User: The target is a pilin from Gammaproteobacteria, possibly a single domain of it: MAKSQVSRAVSESGSLKTVIEDCLNNGKTTVGEAAGECAIGATGSNILDGAAQSGETLAAGTGVPQVTLANTGAATIVATFGNSASTALKSTPTTVTWTRTTDGTWTCESTAAEKYNSSACPAA

The starting binder is a nanobody: QVQLQESGGGLVQAGGSLRLSCAVSGITAENYYAYWYRQAPGKQRELVAIILSLDNTVYADSAKGRFTISRDNTKNTVYLQMDNLKPEDTAVYYCNARRRGTEYWGQGTQVTVSS

In silico complex, binder last:
């Protein structure tokens, strides 16, 4: 249960990389729904916590990863386990974080126990 | 070698504030996630707060709204600002850093909140 949910969180949060790349290519460095801001458009996940950041309507019992952009081109996507996630991932706050460097490289790290992580998103 | 050294603990009356510091050496600033844990007598160690990339923060329910984790990259120091302290916050507070699957721990600093 927990291992598959970590893999799911990695995929769900990683899918946001494309919208972030588009936003940064257009000079948008603030997340939001206003003109000139980066609209993330994330779909709610029943294994994550997190409020909508750009006006998305989320189904009850779902959350979205939290995106932070910097005007340097750095970015993060932080997925925090919640809602229907396994108690193994919720008894202590647990996250999957994608990080974009200023030169455009994405890496993934997880604060979950190592046995739940994949090689694509190793322990922090 | 990586070293973490906590400071700022002490005795404070309920409702008061303390700021804990964790001086980190041996790892370049921003190359690690930082954590604060606490352990009260007779209890298991529990997570209080995490600071991640781009200073994103995550808090345990017991800390939300009262504690703030932060860091100063120029000093390679991680902080825990604790406000509105309660007797149940009495514990040894530990700084922890994680990098590439390796954990590093400080020695802990005692926080005692009197009624």
């Amino acid at each position: 249960m927990a291992k598959s949910q970590v893999s799911r969180a990695v995929s769900e949060s990683g899918s946001l990389k494309t919208v972030i790349e588009d936003c940064l290519n257009n000079g948008k460095t603030t997340v939001g729904e206003a003109a000139g801001e980066c609209a993330i458009g994330a779909t709610g996940s029943n294994i994550l916590d997190g409020a909508a950041q750009s006006g998305e309507t989320l189904a009850a019992g779902t959350g979205v990863p939290q995106v932070t952009l910097a005007n340097t081109g750095a970015a993060t996507i932080v997925a925090t386990f919640g809602n229907s996630a396994s108690t193994a991932l919720k008894s202590t706050p647990t996250t999957v974080t994608w990080t974009r460097t200023t030169d455009g490289t994405w890496t993934c790290e997880s604060t979950a126990a190592e046995k739940y992580n994949s090689s694509a998103c190793p322990a922090a | 070698q990586v070293q973490l050294q906590e400071s700022g603990g002490g005795l404070v009356q309920a409702g008061g504030s303390l700021r804990l510091s964790c001086a980190v050496s041996g790892i370049t600033a921003e190359n690690y996630y930082a954590y604060w844990y606490r352990q009260a007598p007779g209890k298991q160690r529990e997570l209080v707060a995490i600071i991640l990339s781009l200073d994103n923060t995550v808090y345990a329910d017991s800390a939300k709204g009262r504690f703030t984790i932060s860091r100063d990259n120029t000093k390679n120091t991680v902080y825990l600002q604790m406000d509105n302290l309660k007797p149940e916050d009495t514990a040894v507070y530990y700084c922890n850093a994680r990098r590439r699957g390796t954990e590093y721990w400080g020695q802990g600093t005692q926080v005692t909140v009197s009624s």

Where does it sit?

Model: It lies across target strands rich in threonine and alanine, and their neighboring loops. Numbering runs sequentially along each chain, with no antibody scheme. The binder's CDR2 covers target Thr68, Ala74 to Thr76, Val78, Thr95 and Thr99. CDR1 and CDR3 reach target Glu109 and Ala124, while the framework meets target Pro93. All structures and changes in binding here are computed predictions, with no laboratory measurement behind them.

User: What happens when the binder gets Asn31Thr in CDR1 and Thr102Val in CDR3?

Model: Neither original residue has a steady target contact. The variant is predicted to strengthen binding and becomes the working design. The replacements make no steady contact either, so the interface doesn't explain the gain.

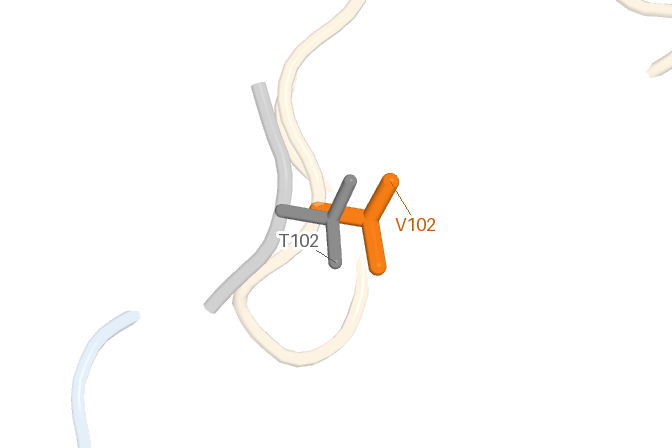
Binder Thr102Val, with no target residue near enough to draw; close-ups show old side chains in gray, new ones in orange and target residues in blue. Only one of the repeated predictions is pictured each time, with dashes for its possible hydrogen bonds; the text counts only contacts that most of the models share.

User: And Glu30Asp in CDR1 with Ser53Pro in CDR2?

Model: Glu30 has no lasting contact, while Ser53 hydrogen-bonds to target Thr99. The pair scores above the working design and is carried forward. Asp30 stays off the target, and Pro53 only grazes target Thr76 and Thr99. The serine's bond appears dispensable. Proline may stiffen the loop, though neither mutation is isolated.

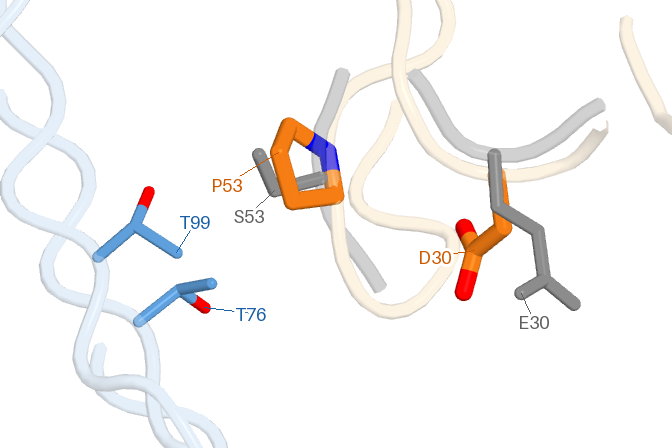
Binder Ser53Pro and Glu30Asp, with target Thr76 and Thr99.

User: How about Tyr59Asn with Gly101Tyr?

Model: Tyr59 in CDR2 brushes target Pro93, and Gly101 in CDR3 forms a backbone-to-backbone hydrogen bond with target Ala124. This variant comes out far behind in the prediction. Its placement is too uncertain to read contacts, but a large ring replacing glycine could disturb that backbone pairing.

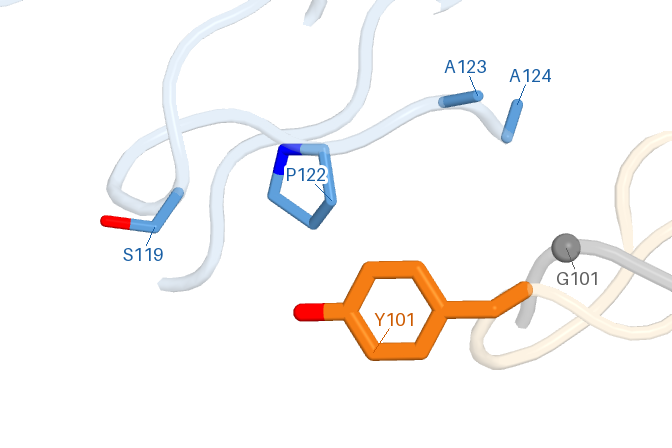
Binder Gly101Tyr, with target Ser119, Pro122, Ala123 and Ala124.

User: What do Tyr33Leu and Arg99Val do?

Model: Tyr33 in CDR1 hydrogen-bonds to target Glu109 and rests against Thr111 and Ala124; binder Arg99 in CDR3 has no steady partner. The calculation disfavors the pair. Leu33 just reaches target Glu109, and Val99 makes no lasting contact. Losing the tyrosine's hydroxyl and broad ring is a plausible cause, though Arg99Val may contribute.

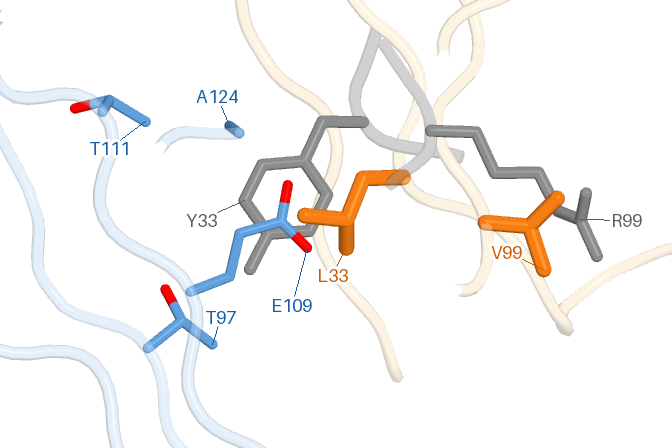
Binder Tyr33Leu and Arg99Val, with target Thr97, Glu109, Thr111 and Ala124.

User: What about Tyr33Arg with Asn56Thr?

Model: Tyr33 has those same partners, and Asn56 in CDR2 hydrogen-bonds to target Thr68 and Thr76 while lying against Val78. Predicted binding weakens sharply. Arg33 forms a salt bridge with target Glu109 and hydrogen bonds to Thr97, Thr99 and the Thr107 backbone, while binder Thr56 keeps the bond to target Thr76. However, the binder shifts, pulling its Leu47 off target Pro93 and its Leu52 off target Val78. The new polar contacts apparently don't compensate for the altered fit.

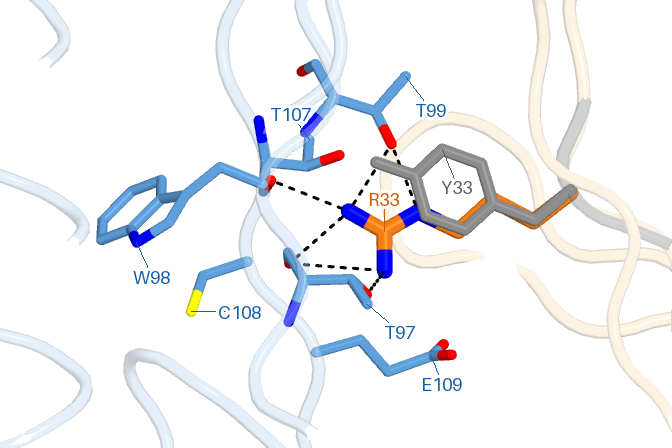
Binder Tyr33Arg, with the old binder laid onto the new pose, near target Thr97, Thr99, Thr107 and Glu109.

User: How do Asp30Glu and Val58Ala fare?

Model: Asp30 has no steady contact, and Val58 in CDR2 sits against target Pro93. The variant scores far below the working design, and no reliable pose emerges. Trimming valine to a methyl group may remove useful nonpolar contact, but the mutations aren't separated.

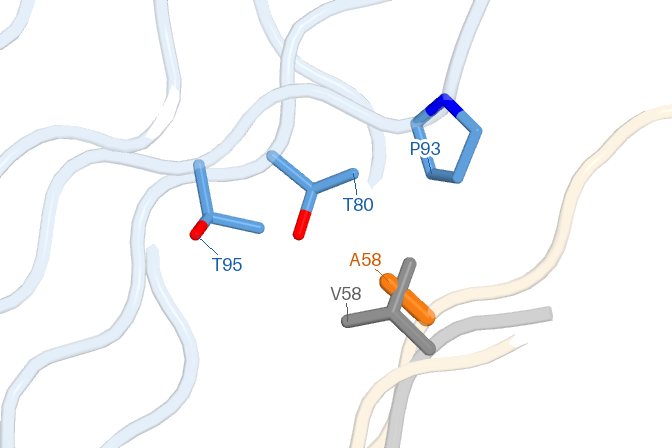
Binder Val58Ala, with target Thr80, Pro93 and Thr95.

User: And Thr31Asn together with Asn56Thr?

Model: Thr31 has no lasting partner, while Asn56 bonds to target Thr68 and Thr76. This pair is predicted to weaken binding. Thr56 still meets target Val78 but makes neither hydrogen bond, and Asn31 stays off the target. A short, branched side chain may suit position 56 poorly, though the reversal at 31 could also matter.

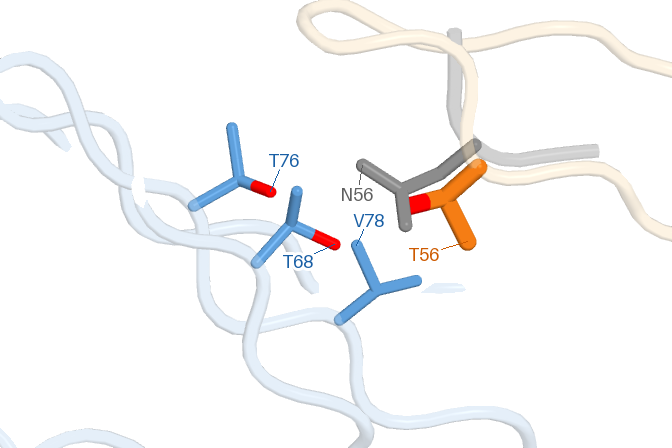
Binder Asn56Thr, with target Thr68, Thr76 and Val78.

User: What if CDR2 takes Ile50Thr, Leu52Phe and Pro53Phe?

Model: Ile50 skims target Pro93, Leu52 leans on target Val78, and Pro53 grazes target Thr76 and Thr99. The trio comes out behind in the prediction. Thr50 loses its contact, Phe52 covers target Val78 and Thr95, and Phe53 lies against target Thr76 and Thr99, with a backbone hydrogen bond to the former. Elsewhere, binder Tyr33 leaves target Thr111 and binder Ala60 leaves target Pro93. The rings may gain local contact at the expense of the wider fit.

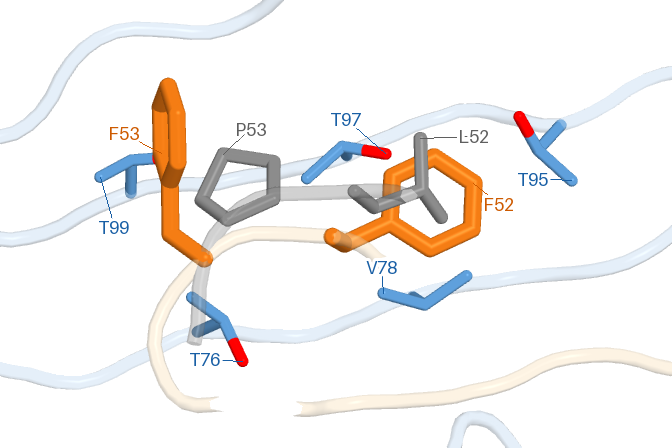
Binder Leu52Phe and Pro53Phe, with target Thr76, Val78, Thr95, Thr97 and Thr99.

User: What does Gly101Tyr do alone?

Model: It replaces the glycine whose backbone pairs with target Ala124. The calculation strongly disfavors it. Tyr101 loses that hydrogen bond and hardly reaches Ala124. Glycine's small size and flexibility probably let CDR3 approach the end of the target chain, and this mutation could account for much of the earlier loss alongside Tyr59Asn.

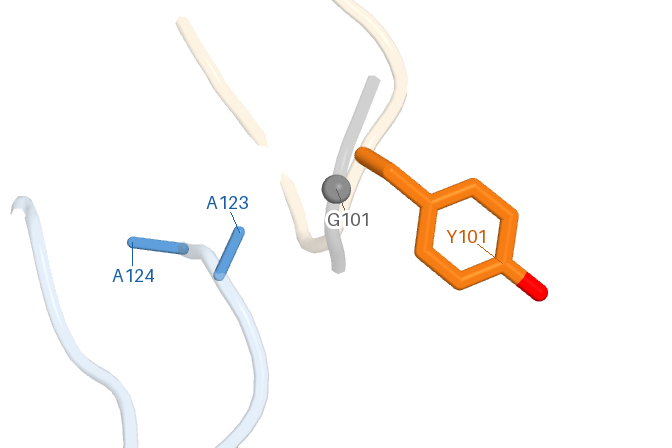
Binder Gly101Tyr, with target Ala123 and Ala124.

User: And Asn56Glu by itself?

Model: Asn56 links target Thr68 and Thr76, next to Val78. The mutation is predicted to weaken binding greatly. Glu56 keeps the Thr68 bond and contacts target Gln66 and Val78, but loses the Thr76 bond. The likely cost is a negative charge against an uncharged patch, with no positive partner to offset it.

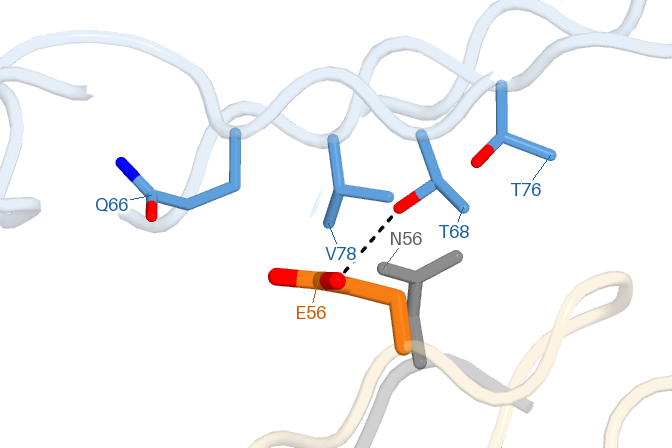
Binder Asn56Glu, with target Gln66, Thr68, Thr76 and Val78.

User: How about Pro53Ala with Val58Ala?

Model: Pro53 lightly touches target Thr76 and Thr99, and Val58 rests on target Pro93. The variant falls far behind in the prediction. Ala53 keeps similar light contacts, whereas Ala58 only skims target Pro93 and Thr95. Thinner packing at 58 is a reasonable suspect, although a looser loop without proline is possible too.

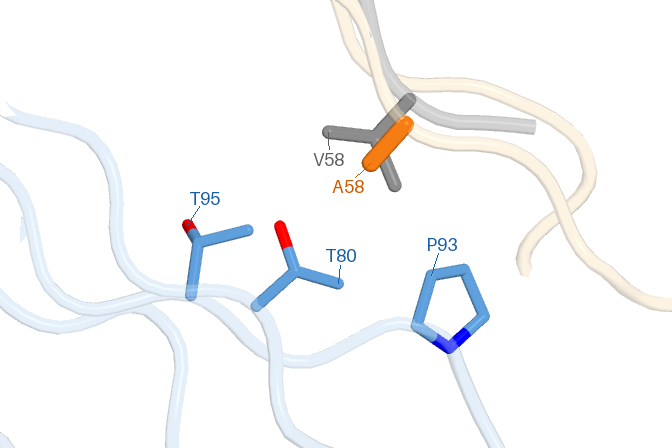
Binder Val58Ala, with target Thr80, Pro93 and Thr95.

User: What comes of combining Tyr33His, Asn56Thr and Gly101Phe?

Model: The original residues hydrogen-bond to target Glu109, to Thr68 and Thr76, and to Ala124, respectively. The combination scores far below the working design and cannot be placed with confidence. Phenylalanine at 101 may interfere as tyrosine seems to, but each mutation's share is unknown.

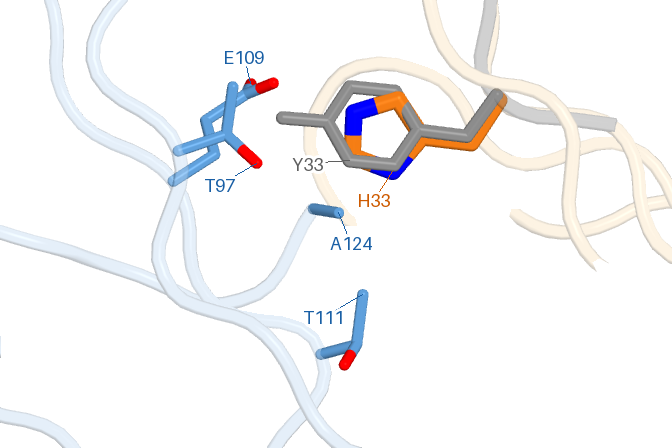
Binder Tyr33His, with the variant laid onto the earlier design's pose, near target Thr97, Glu109, Thr111 and Ala124.

User: What about Leu54Asn?

Model: Leu54 in CDR2 nestles among target Thr68, Ala70, Ala74, Ala75 and Thr76. Predicted binding drops steeply. Asn54 only brushes target Ala74, Thr76 and Thr99, and the binder shifts, taking its Leu52 and Asn56 off target Val78. That patch is rich in methyl groups, so it probably needs a hydrophobic anchor, which a similarly sized amide can't supply.

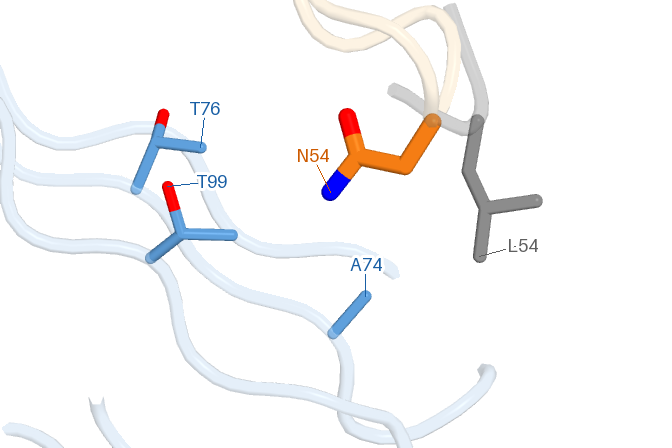
Binder Leu54Asn, with the old binder laid onto the new pose, near target Ala74, Thr76 and Thr99.

User: And Ala34Gly, Tyr35Thr and Tyr59Phe together?

Model: In CDR1, Ala34 has no steady contact and Tyr35 grazes target Thr111 and Ala124; Tyr59 brushes target Pro93. The calculation favors this variant, making it the working design. Gly34 and Thr35 have no lasting contacts, Phe59 still brushes Pro93, and binder Leu52 gains target Thr97. Less bulk beside binder Tyr33 may help the surfaces settle, but no single mutation can be credited.

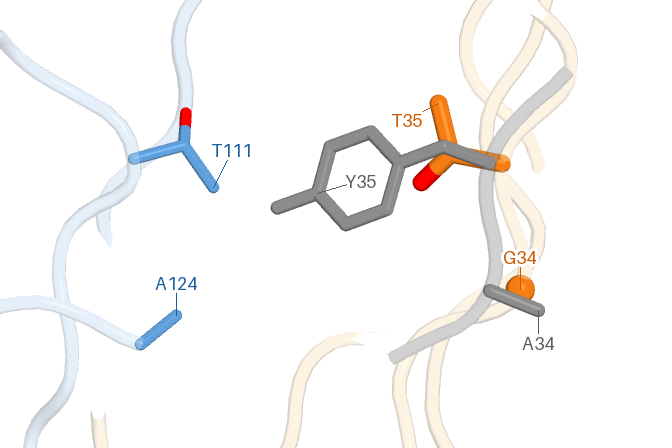
Binder Tyr35Thr and Ala34Gly, with target Thr111 and Ala124.

User: What happens with Leu52Asn and Arg100Met?

Model: Leu52 now lies against target Val78 and Thr97, while Arg100 in CDR3 lightly touches target Glu109, Ala123 and Ala124. The pair is heavily disfavored by the calculation, with no dependable pose. Either a polar group facing target Val78 or the lost positive charge near Glu109 could be responsible.

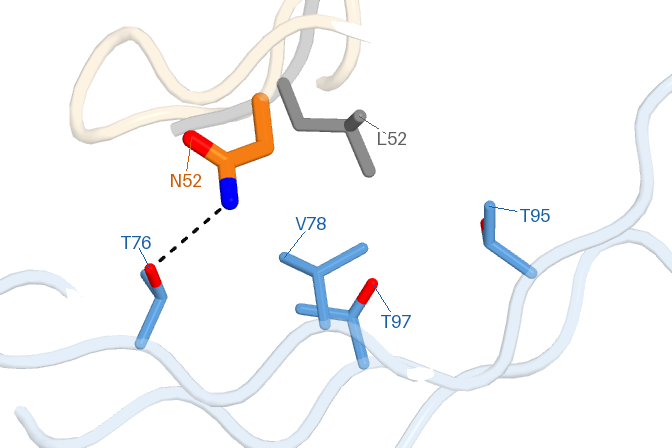
Binder Leu52Asn, with target Thr76, Val78, Thr95 and Thr97.

User: How does Glu103Gln fare?

Model: Glu103 in CDR3 has no steady target contact. The mutation comes out ahead in the prediction and joins the working design. Gln103 has none either, and binder Leu52 loses target Thr97, so contacts don't explain the gain. Removing a negative charge might help at a distance.

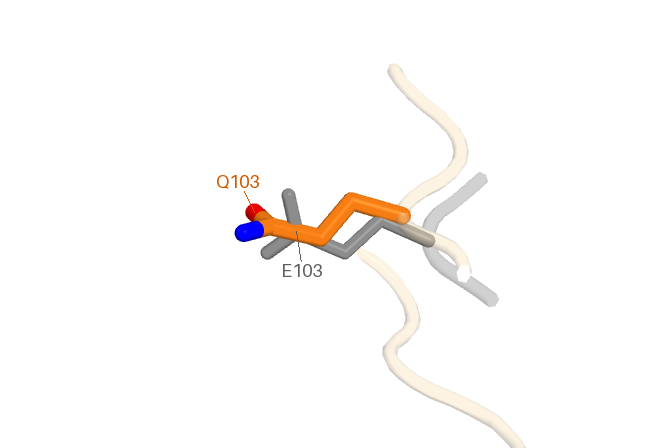
Binder Glu103Gln, with no target residue close enough to draw.

User: And Val58Ala with Arg98Tyr?

Model: Val58 now rests on target Thr95, and Arg98 in CDR3 on target Thr111. The variant scores far below the working design, and its pose is unresolved. Every variant with Ala58 has lost heavily, suggesting that valine's bulk matters, though each carries another mutation.

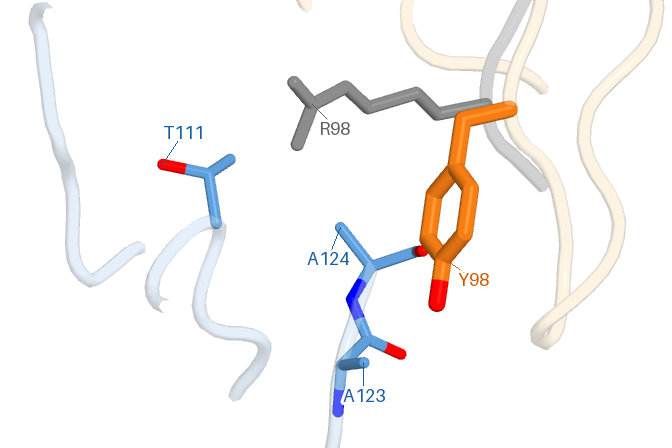
Binder Arg98Tyr, with the variant laid onto the earlier design's pose, near target Thr111, Ala123 and Ala124.

User: What does Asn56His do?

Model: Asn56 still bonds to target Thr68 and Thr76 beside Val78. Predicted binding is about unchanged, so the working design keeps asparagine. His56 makes neither hydrogen bond but lies against target Gln66 and Val78, while binder Leu52 regains target Thr97. Those bonds therefore seem replaceable, perhaps by packing from a largely neutral ring.

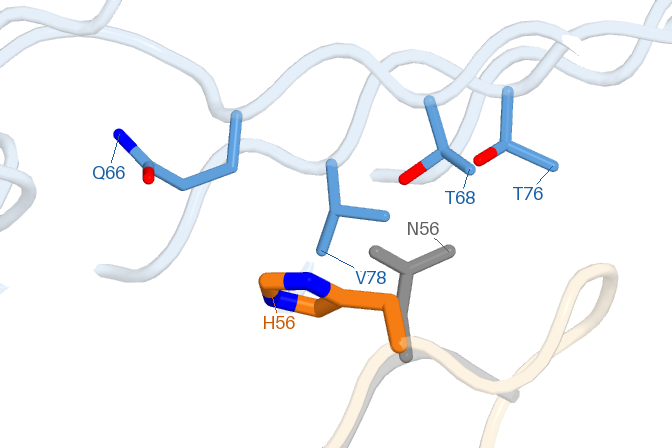
Binder Asn56His, with target Gln66, Thr68, Thr76 and Val78.

User: Which design is best overall?

Model: The one carrying Glu30Asp, Asn31Thr, Ala34Gly, Tyr35Thr, Ser53Pro, Tyr59Phe, Thr102Val and Glu103Gln scores far above the start, with a confidently predicted interface: QVQLQESGGGLVQAGGSLRLSCAVSGITADTYYGTWYRQAPGKQRELVAIILPLDNTVFADSAKGRFTISRDNTKNTVYLQMDNLKPEDTAVYYCNARRRGVQYWGQGTQVTVSS

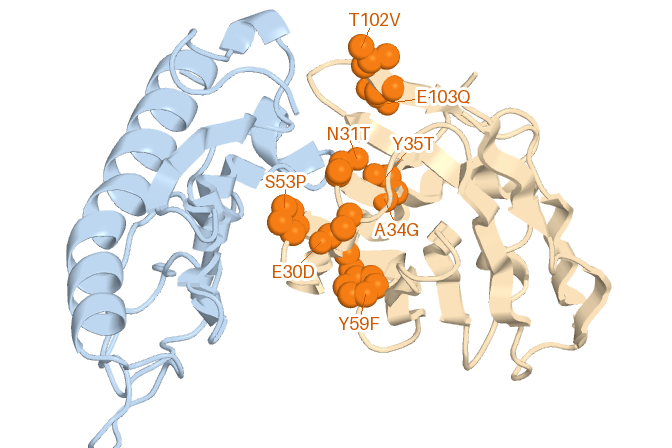
The final complex, with the target pale blue, the binder pale orange and side chains differing from the start as orange spheres.

User: So what does this target want from a binder?

Model: The predictions favor a hydrophobic CDR2, with Leu54 on the target patch around Ala74 and Thr76, Leu52 on target Val78, and Val58 on target Thr95. Framework Leu47 and Ala60 cover target Pro93. Position 56 suits asparagine or histidine. Across the site, they favor binder Tyr33 bonding to target Glu109, Arg98 against target Thr111, and Gly101 pairing with the backbone of target Ala123 and Ala124.

The clearest things to avoid are a polar residue at 54, a negative charge at 56 and a bulky ring at 101. Replacing Tyr33, Leu52 or Arg98, or shrinking Val58, is also disfavored, though only seen in combinations. The predicted gains come from keeping these anchors and adjusting residues that touch the target lightly or not at all.